# Fitting a minibinder to ZapA

The surface covered by this binder runs along a long helix of the cell division protein ZapA, from Eubacteriales, and spreads onto a shorter helix and the neighbouring strands. Much of it is hydrophobic, with polar and charged groups around the edges. The structures here were computed, and every verdict rests on a predicted interface rather than a measured affinity.

Target: MEKNKVKLTICGNEYYIVTDNDPKYVSDLGNALDETLTKILNENPRLSMTQAAILASLDYADVAKKASDTADNLRSQIKEYLEDSARYKMEAEVSRRDVERLNKELEMARSGSKMTSF

Starting binder: SELREIIRALIELNDETLEIIEENVTNPAIREALDRLASDFEDFRDDFRADPDDDDEDDLEQALITLAIYMPAAAELAKAEAGVEAALARLARQ

Predicted structure:
């Protein structure tokens, strides 16, 4: 499989990424990184670009872990909702059958009463 | 060098991060994007490890920037999966 070689400009320097992904997608990632590192360096002028990239990388790992934890929590909530929905549907069906049964008993009592009154 | 050791530690961190994300992703489109990203990272990692004595500052800077590209991409995929799960949770409550 042949990969694309994409040129990126980050903090005024040129870098190359070899990728299976769409070159435009990778270029957009490079632009996002440039903005992030530029902001870090502007707010912390004593840092080198290397130190800013290390800090950004640690933050990205933290974000990824937190997003994964969020997905797990939501997945658990979805499971609970689906289990509750299945139980409520079952309870509604039992109630529907009870009403149907009682309606039939009521009709038989009415019919029997009419027959005995002649 | 110190920078090479830091890059090696960040490679290990990204390996672990990708494993966490891969275990959590259920959406097929996100899975496909993640597989392509993981493939690119693994090729980079293998190339970096194949030349363990290269302490050239330009080569190490290139390696660090390559890492810094892959790690935010992984984070965005993890956030996309959480967004899908949030949408599904809203639908499950209806």
């Amino acid at each position: 499989m042949e990969k694309n070689k994409v040129k990126l400009t980050i903090c005024g320097n040129e870098y190359y990424i070899v990728t299976d992904n769409d070159p435009k997608y990778v270029s957009d990632l490079g632009n996002a990184l440039d903005e992030t590192l530029t902001k870090i360096l502007n707010e912390n002028p004593r840092l080198s670009m290397t130190q800013a990239a290390i800090l950004a990388s640690l933050d990205y790992a933290d974000v990824a872990k937190k997003a994964s934890d969020t997905a797990d929590n939501l997945r658990s909530q979805i499971k609970e909702y689906l289990e509750d929905s299945a139980r409520y549907k079952m309870e509604a069906e039992v109630s529907r059958r009870d009403v149907e049964r009682l309606n039939k008993e009521l009709e038989m009592a009415r019919s029997g009463s009419k027959m005995t009154s002649f | 060098s110190e920078l090479r050791e830091i890059i090696r530690a960040l490679i290990e961190l990204n390996d672990e991060t990708l494993e966490i994300i891969e275990e959590n992703v259920t959406n097929p489109a996100i899975r496909e994007a993640l597989d392509r990203l993981a493939s690119d990272f693994e090729d980079f990692r293998d190339d970096f490890r194949a030349d363990p004595d290269d302490d050239d500052e330009d080569d190490l800077e290139q390696a660090l920037i390559t890492l810094a590209i892959y790690m935010p991409a992984a984070a965005e995929l993890a956030k996309a999966e959480a967004g899908v799960e949030a949408a599904l949770a809203r639908l499950a409550r209806q």

The binder had 94 residues, and its third helix supplied most of the interface. Each candidate was made from the best design so far and compared with it. Edits always refer to the binder; residues written like Tyr60 are ZapA's unless assigned to the binder.

## Candidate 1

The edits were arginine 36 to serine and lysine 79 to valine. The arginine had hydrogen-bonded to Asn21, and the lysine had packed against Val63 and Ala67. Predicted binding hardly changed, so the starting design stayed. Serine kept the hydrogen bond and valine only grazed the lysine's partners, suggesting that neither long side chain was essential.

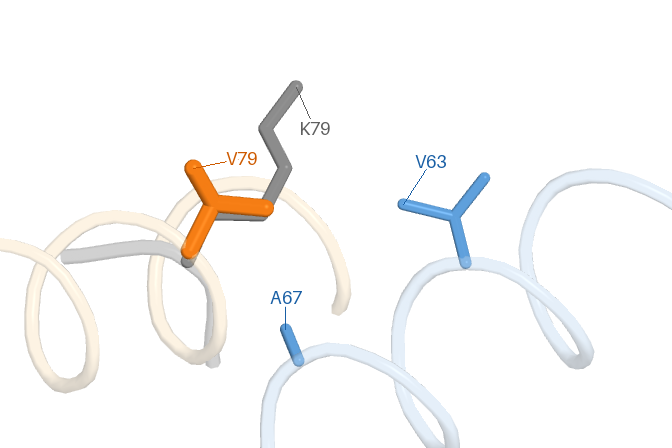
Lysine 79 to valine beside Val63 and Ala67, with the old side chain gray, the new one orange and the target's residues blue. The close-ups each come from a single predicted structure, whose polar contacts are dashed; the text follows the consensus of the predictions, so the two can differ.

## Candidate 2

Isoleucine 6 to methionine came with isoleucine 69 to tryptophan. The first isoleucine had touched Ile54; the second sat among Leu8, Ile17, Leu29 and Leu33. This was a poorer predicted binder and was dropped. Methionine still met Ile54, while tryptophan left Leu33 and hydrogen-bonded to the Val26 backbone. The binder's Asp40 lost hydrogen bonds to Asp20 and Asn21, so the bulky ring may have shifted the fit.

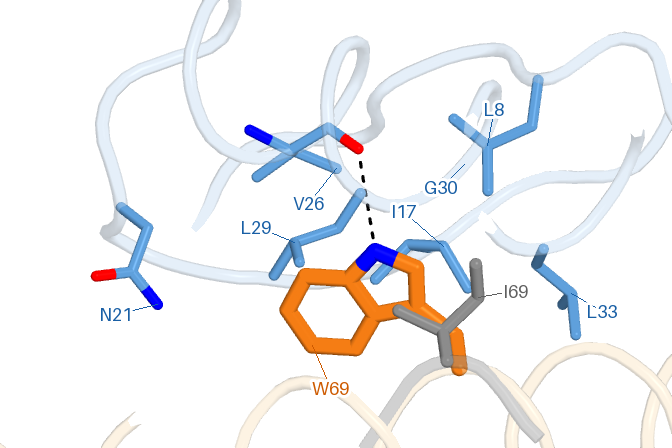
Isoleucine 69 to tryptophan among Leu8, Ile17, Val26, Leu29 and Leu33.

## Candidate 3

Next came glutamate 76 to glutamine and alanine 89 to leucine. The glutamate had no lasting target contact, and the alanine lay against Ile78. The pair was predicted to improve binding, and both edits were carried forward. Glutamine hydrogen-bonded to Tyr25, and leucine covered Gln77 as well as Ile78. Either the new polar contact or the broader packing could account for the gain.

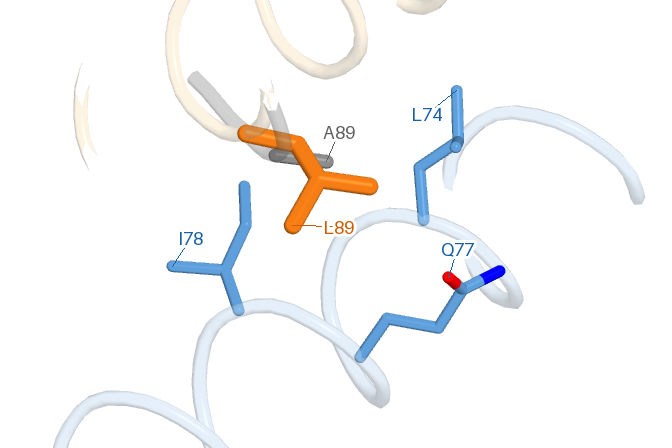
Alanine 89 to leucine near Leu74, Gln77 and Ile78.

## Candidate 4

This candidate combined aspartate 40 to serine with alanine 92 to serine. The aspartate had formed a salt bridge with Lys3 and hydrogen bonds along Thr19 to Asn21, despite Asp20's like charge; the alanine had rested on Tyr81. The edits were predicted to weaken binding and were discarded. Position 92 kept its contacts, but position 40 retained only the bond to Asn21, making the lost polar network the likelier cause.

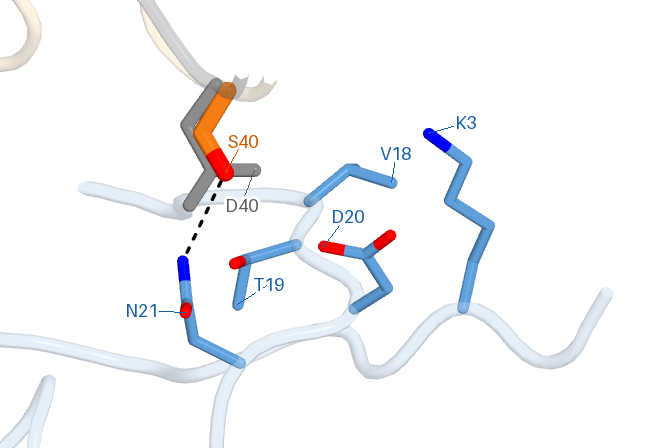
Aspartate 40 to serine beside Lys3, Thr19, Asp20 and Asn21.

## Candidate 5

Isoleucine 20 to glutamine was paired with isoleucine 69 to leucine. Position 20 had leaned on Lys65, and position 69 on Leu8, Leu29 and Leu33. Predicted binding stayed about level, and neither edit was kept. Glutamine reached Ser68 and hydrogen-bonded to Asp69, while leucine exchanged Leu33 for Ile17, apparently trading one hydrophobic contact for a comparable one.

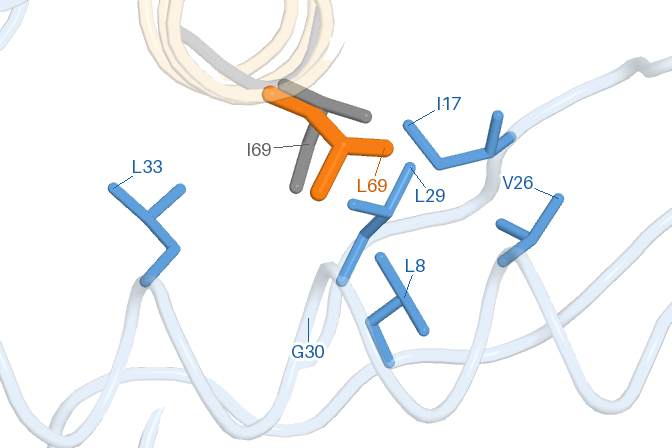
Isoleucine 69 to leucine among Leu8, Ile17, Leu29 and Leu33.

## Candidate 6

Here the edits were isoleucine 20 to proline and alanine 73 to aspartate, replacing residues that touched Lys65 and Leu29, respectively. The candidate was a far poorer predicted binder and was rejected. It could not be placed reliably on ZapA. Proline may have disrupted the binder's first helix, or aspartate may have forced a charge against leucine.

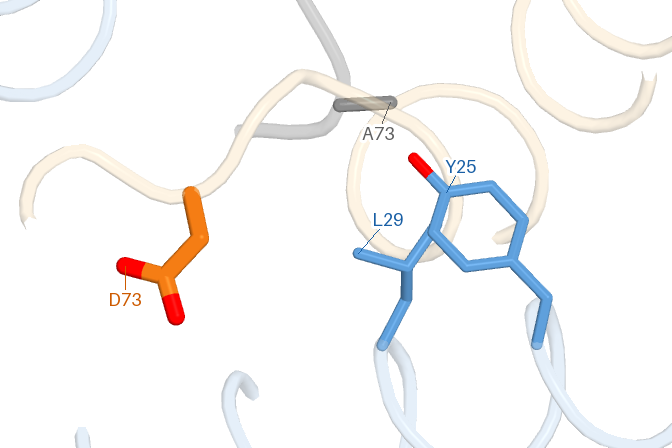
Alanine 73 to aspartate near Tyr25 and Leu29, with the variant laid onto the earlier design's pose.

## Candidate 7

Arginine 36 to threonine accompanied alanine 68 to leucine. By now the arginine only brushed Asp20 and Asn21, while the alanine touched Leu33. The complex was predicted to be about as stable as before, so the best design so far stood. Threonine met Asp20 and leucine added Ala53, but binder contacts with Met49, Thr50 and Leu58 were lost elsewhere, perhaps cancelling any benefit.

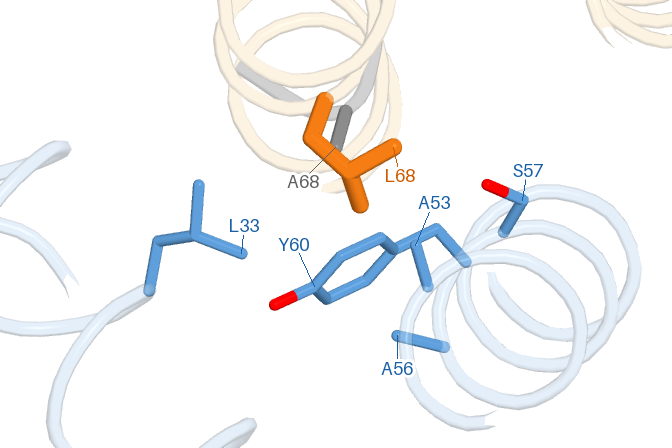
Alanine 68 to leucine beside Leu33, Ala53 and Ser57.

## Candidate 8

The next pair was serine 39 to asparagine and alanine 78 to aspartate. The serine had skimmed Lys3 and Asp20; the alanine had packed against Ala64. These edits were predicted to destabilize the complex severely and were dropped. Asparagine remained marginal, while aspartate left Ala64 and scarcely reached Ala67 and Ser68. A carboxylate probably fitted badly where two helices met through small nonpolar side chains.

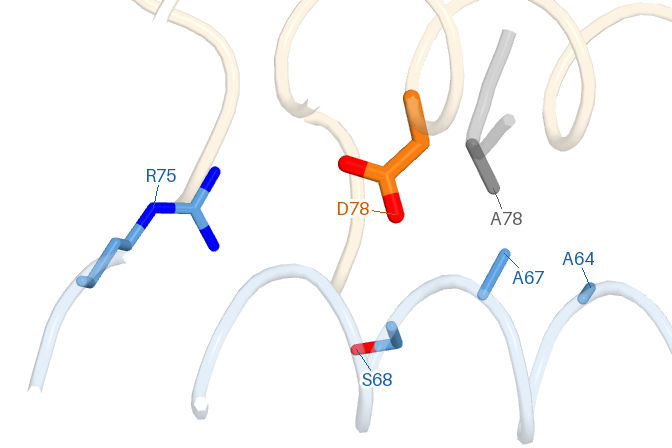
Alanine 78 to aspartate near Ala64, Ala67 and Ser68.

## Candidate 9

Alanine 82 to lysine was tried with leucine 88 to isoleucine. The alanine had sat against Thr70 and Ala71, and the leucine had only fleeting contact with Ile78. This candidate was predicted to bind much more weakly and was set aside. No dependable pose emerged. A long, charged side chain between closely packed helices seemed the likelier culprit, though it was not tested alone.

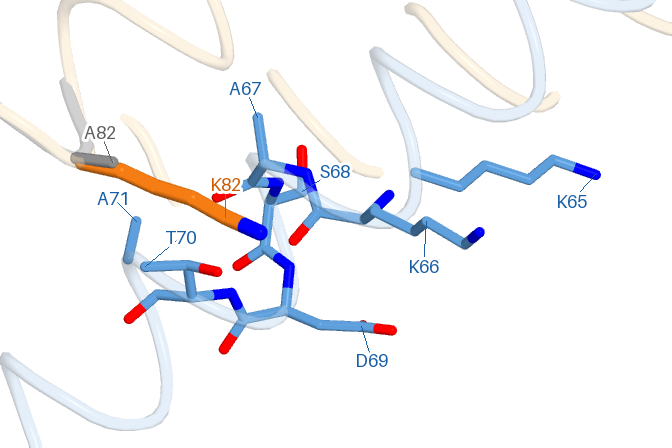
Alanine 82 to lysine near Thr70 and Ala71, with the variant superimposed on the earlier design's pose.

## Candidate 10

The edits were leucine 10 to tryptophan and leucine 37 to glutamine. The former leucine had covered Ser57 and Leu58; the latter had hardly reached Asn21. Together they were predicted to impair binding greatly and were discarded. Tryptophan lay on Ile54 and Leu58, and glutamine hydrogen-bonded to Tyr25. Other binder residues lost Met49, Thr50 and Ile54, as though the large ring had wedged that end apart.

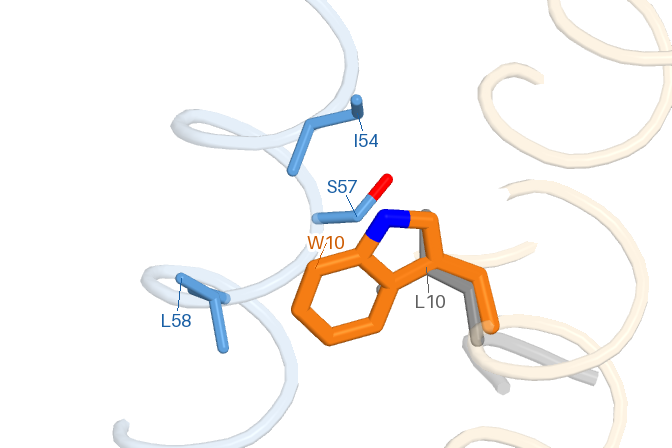
Leucine 10 to tryptophan beside Ile54, Ser57 and Leu58.

## Candidate 11

Isoleucine 20 to glutamine returned, now with proline 72 to leucine. The isoleucine had touched Lys65, and the proline Tyr60. The result was predicted to bind far more tightly and became the best design so far. Glutamine again met Ser68 and hydrogen-bonded to Asp69, while leucine spanned Leu29 and Tyr60. The glutamine had brought no net gain in candidate 5, which pointed toward position 72, where added packing or a more regular helix could have helped.

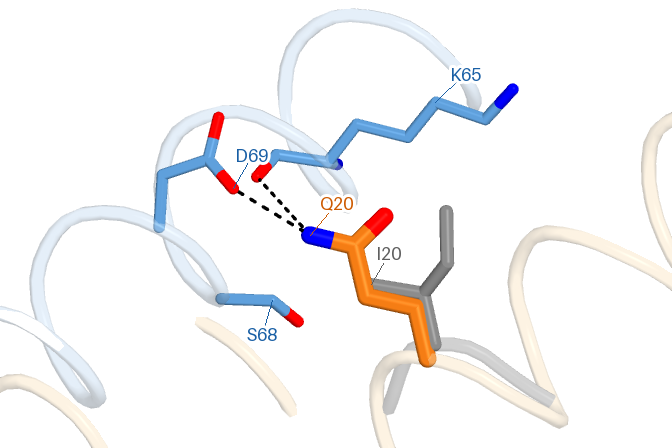
Isoleucine 20 to glutamine near Lys65, Ser68 and Asp69.

## Candidate 12

Leucine 72 to methionine was combined with alanine 82 to isoleucine. The leucine had bridged Leu29 and Tyr60, and the alanine had faced Thr70 and Ala71. Predicted binding was essentially unchanged, and neither edit was adopted. Methionine added Ala32 and Leu33, and isoleucine added Ala67. Position 82 evidently had room for a larger nonpolar group, so lysine's charge or length may have mattered more than bulk in candidate 9.

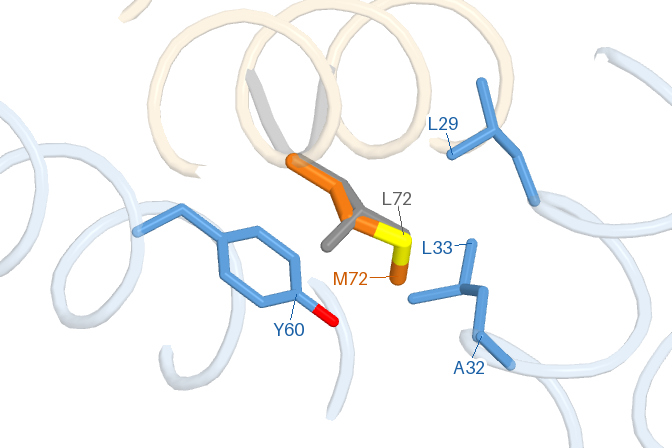
Leucine 72 to methionine among Leu29, Ala32, Leu33 and Tyr60.

## Candidate 13

Asparagine 24 to threonine came with isoleucine 69 to leucine. The asparagine had hydrogen-bonded to Arg75 through both side chain and backbone; the isoleucine had contacted Leu8, Leu29 and Leu33. This was a comparable predicted binder and was not carried forward. Threonine kept the backbone bond and touched Ser68, while leucine swapped Leu8 for Ile17. The hydrophobic patch again seemed to accept either isomer.

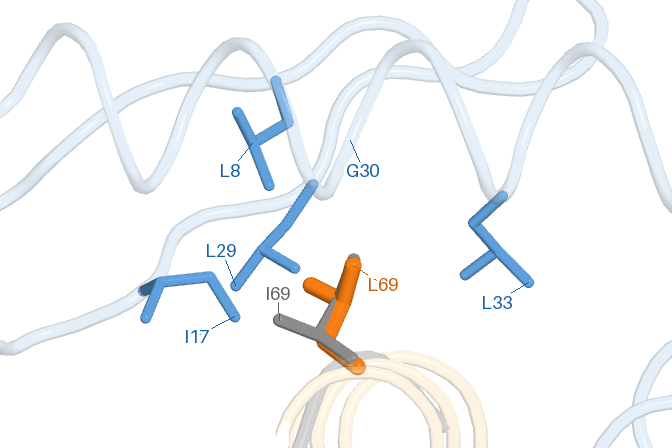
Isoleucine 69 to leucine amid Leu8, Ile17, Leu29 and Leu33.

## Candidate 14

The edits were leucine 3 to phenylalanine and glutamate 85 to aspartate. The leucine had touched Thr50, and the glutamate had lain across Ala71, Leu74 and Arg75, pairing with the arginine's charge. Neither tighter nor weaker binding was predicted, so the best design so far remained. Phenylalanine stayed on Thr50, and aspartate lost Ala71 but preserved the salt bridge, which probably mattered more.

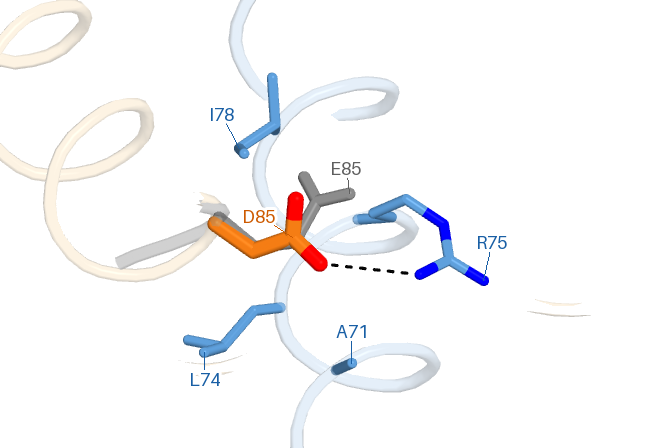
Glutamate 85 to aspartate near Ala71, Leu74 and Arg75.

## Candidate 15

Isoleucine 69 to asparagine was paired with leucine 89 to methionine. The isoleucine had nestled among Leu8, Leu29 and Leu33, and the leucine against Gln77 and Ile78. The pair was predicted to weaken binding drastically and was rejected. The modelled binder found no convincing position. Methionine was a mild substitution, so suspicion fell on burying a polar amide among leucines.

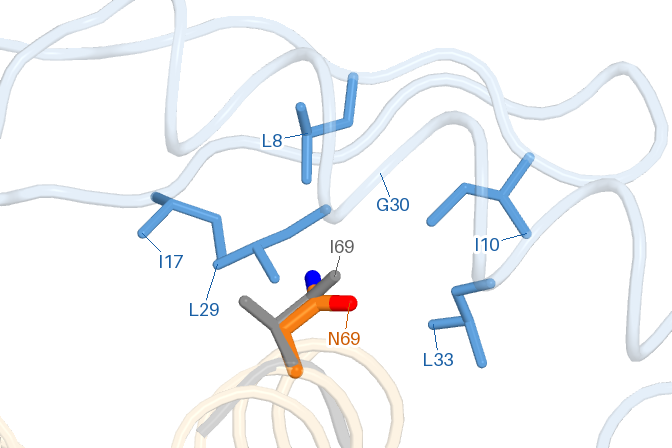
Isoleucine 69 to asparagine near Leu8, Leu29 and Leu33, with the variant overlaid on the earlier design's pose.

## Candidate 16

This candidate carried leucine 72 to alanine and leucine 89 to alanine. The leucines had covered Leu29 and Tyr60, and Gln77 and Ile78, respectively. Predicted binding held roughly steady, and the edits were not kept. The alanines retained only Tyr60 and Ile78. Leucine's reach thus looked dispensable at both sites, suggesting that candidate 11 owed more to removing a helix-distorting proline than to added packing.

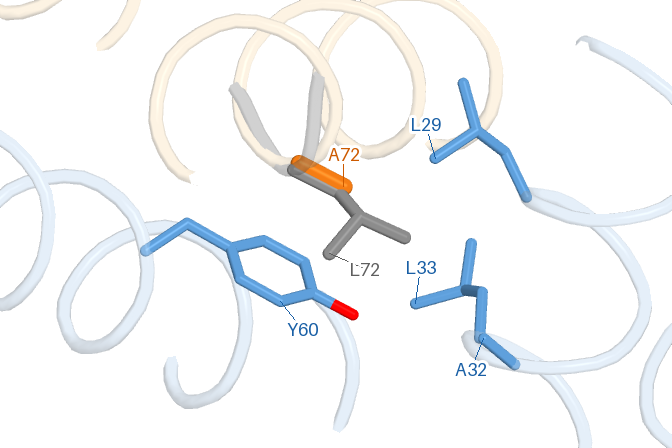
Leucine 72 to alanine beside Leu29, Leu33 and Tyr60.

## The resulting design

Candidate 11 was the best overall, a far better predicted binder than the start, with a confidently modelled interface. It carried isoleucine 20 to glutamine, proline 72 to leucine, glutamate 76 to glutamine and alanine 89 to leucine, although the bond from position 76 to Tyr25 did not persist.

Final binder: SELREIIRALIELNDETLEQIEENVTNPAIREALDRLASDFEDFRDDFRADPDDDDEDDLEQALITLAIYMLAAAQLAKAEAGVEAALLRLARQ

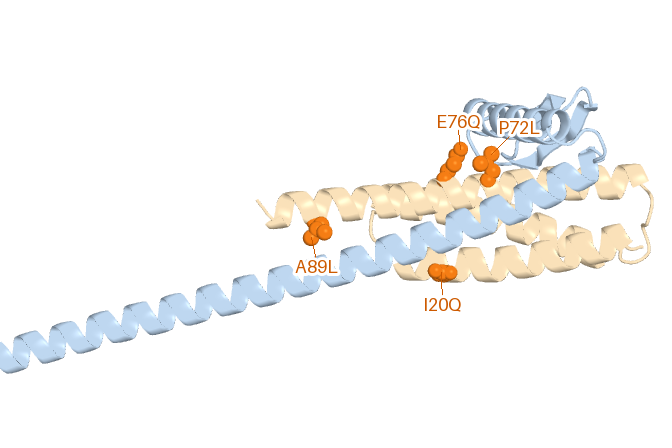
The whole final complex, with ZapA pale blue, the binder pale orange and side chains that differ from the start as orange spheres.

## What ZapA wants from a binder

Because edits came in pairs, preferences at single positions remain inferences. The predictions favored a largely nonpolar third helix, with isoleucine or leucine at binder position 69 against ZapA's Leu8, Leu29 and Leu33. Position 72, facing Tyr60, accepted leucine, methionine or alanine, and seemed better without proline. Alanine suited positions 73 and 78, alanine or isoleucine suited 82, and leucine at 10 covered Ser57 and Leu58.

Around that core, the models favored aspartate at binder position 40 for ZapA's Lys3 and nearby loop, and accepted either acidic residue at 85 opposite Arg75. They argued against charges at 73, 78 and 82, a polar group at 69, tryptophan at 10 or 69, and proline at 20. Extra contacts alone did not reliably strengthen predicted binding.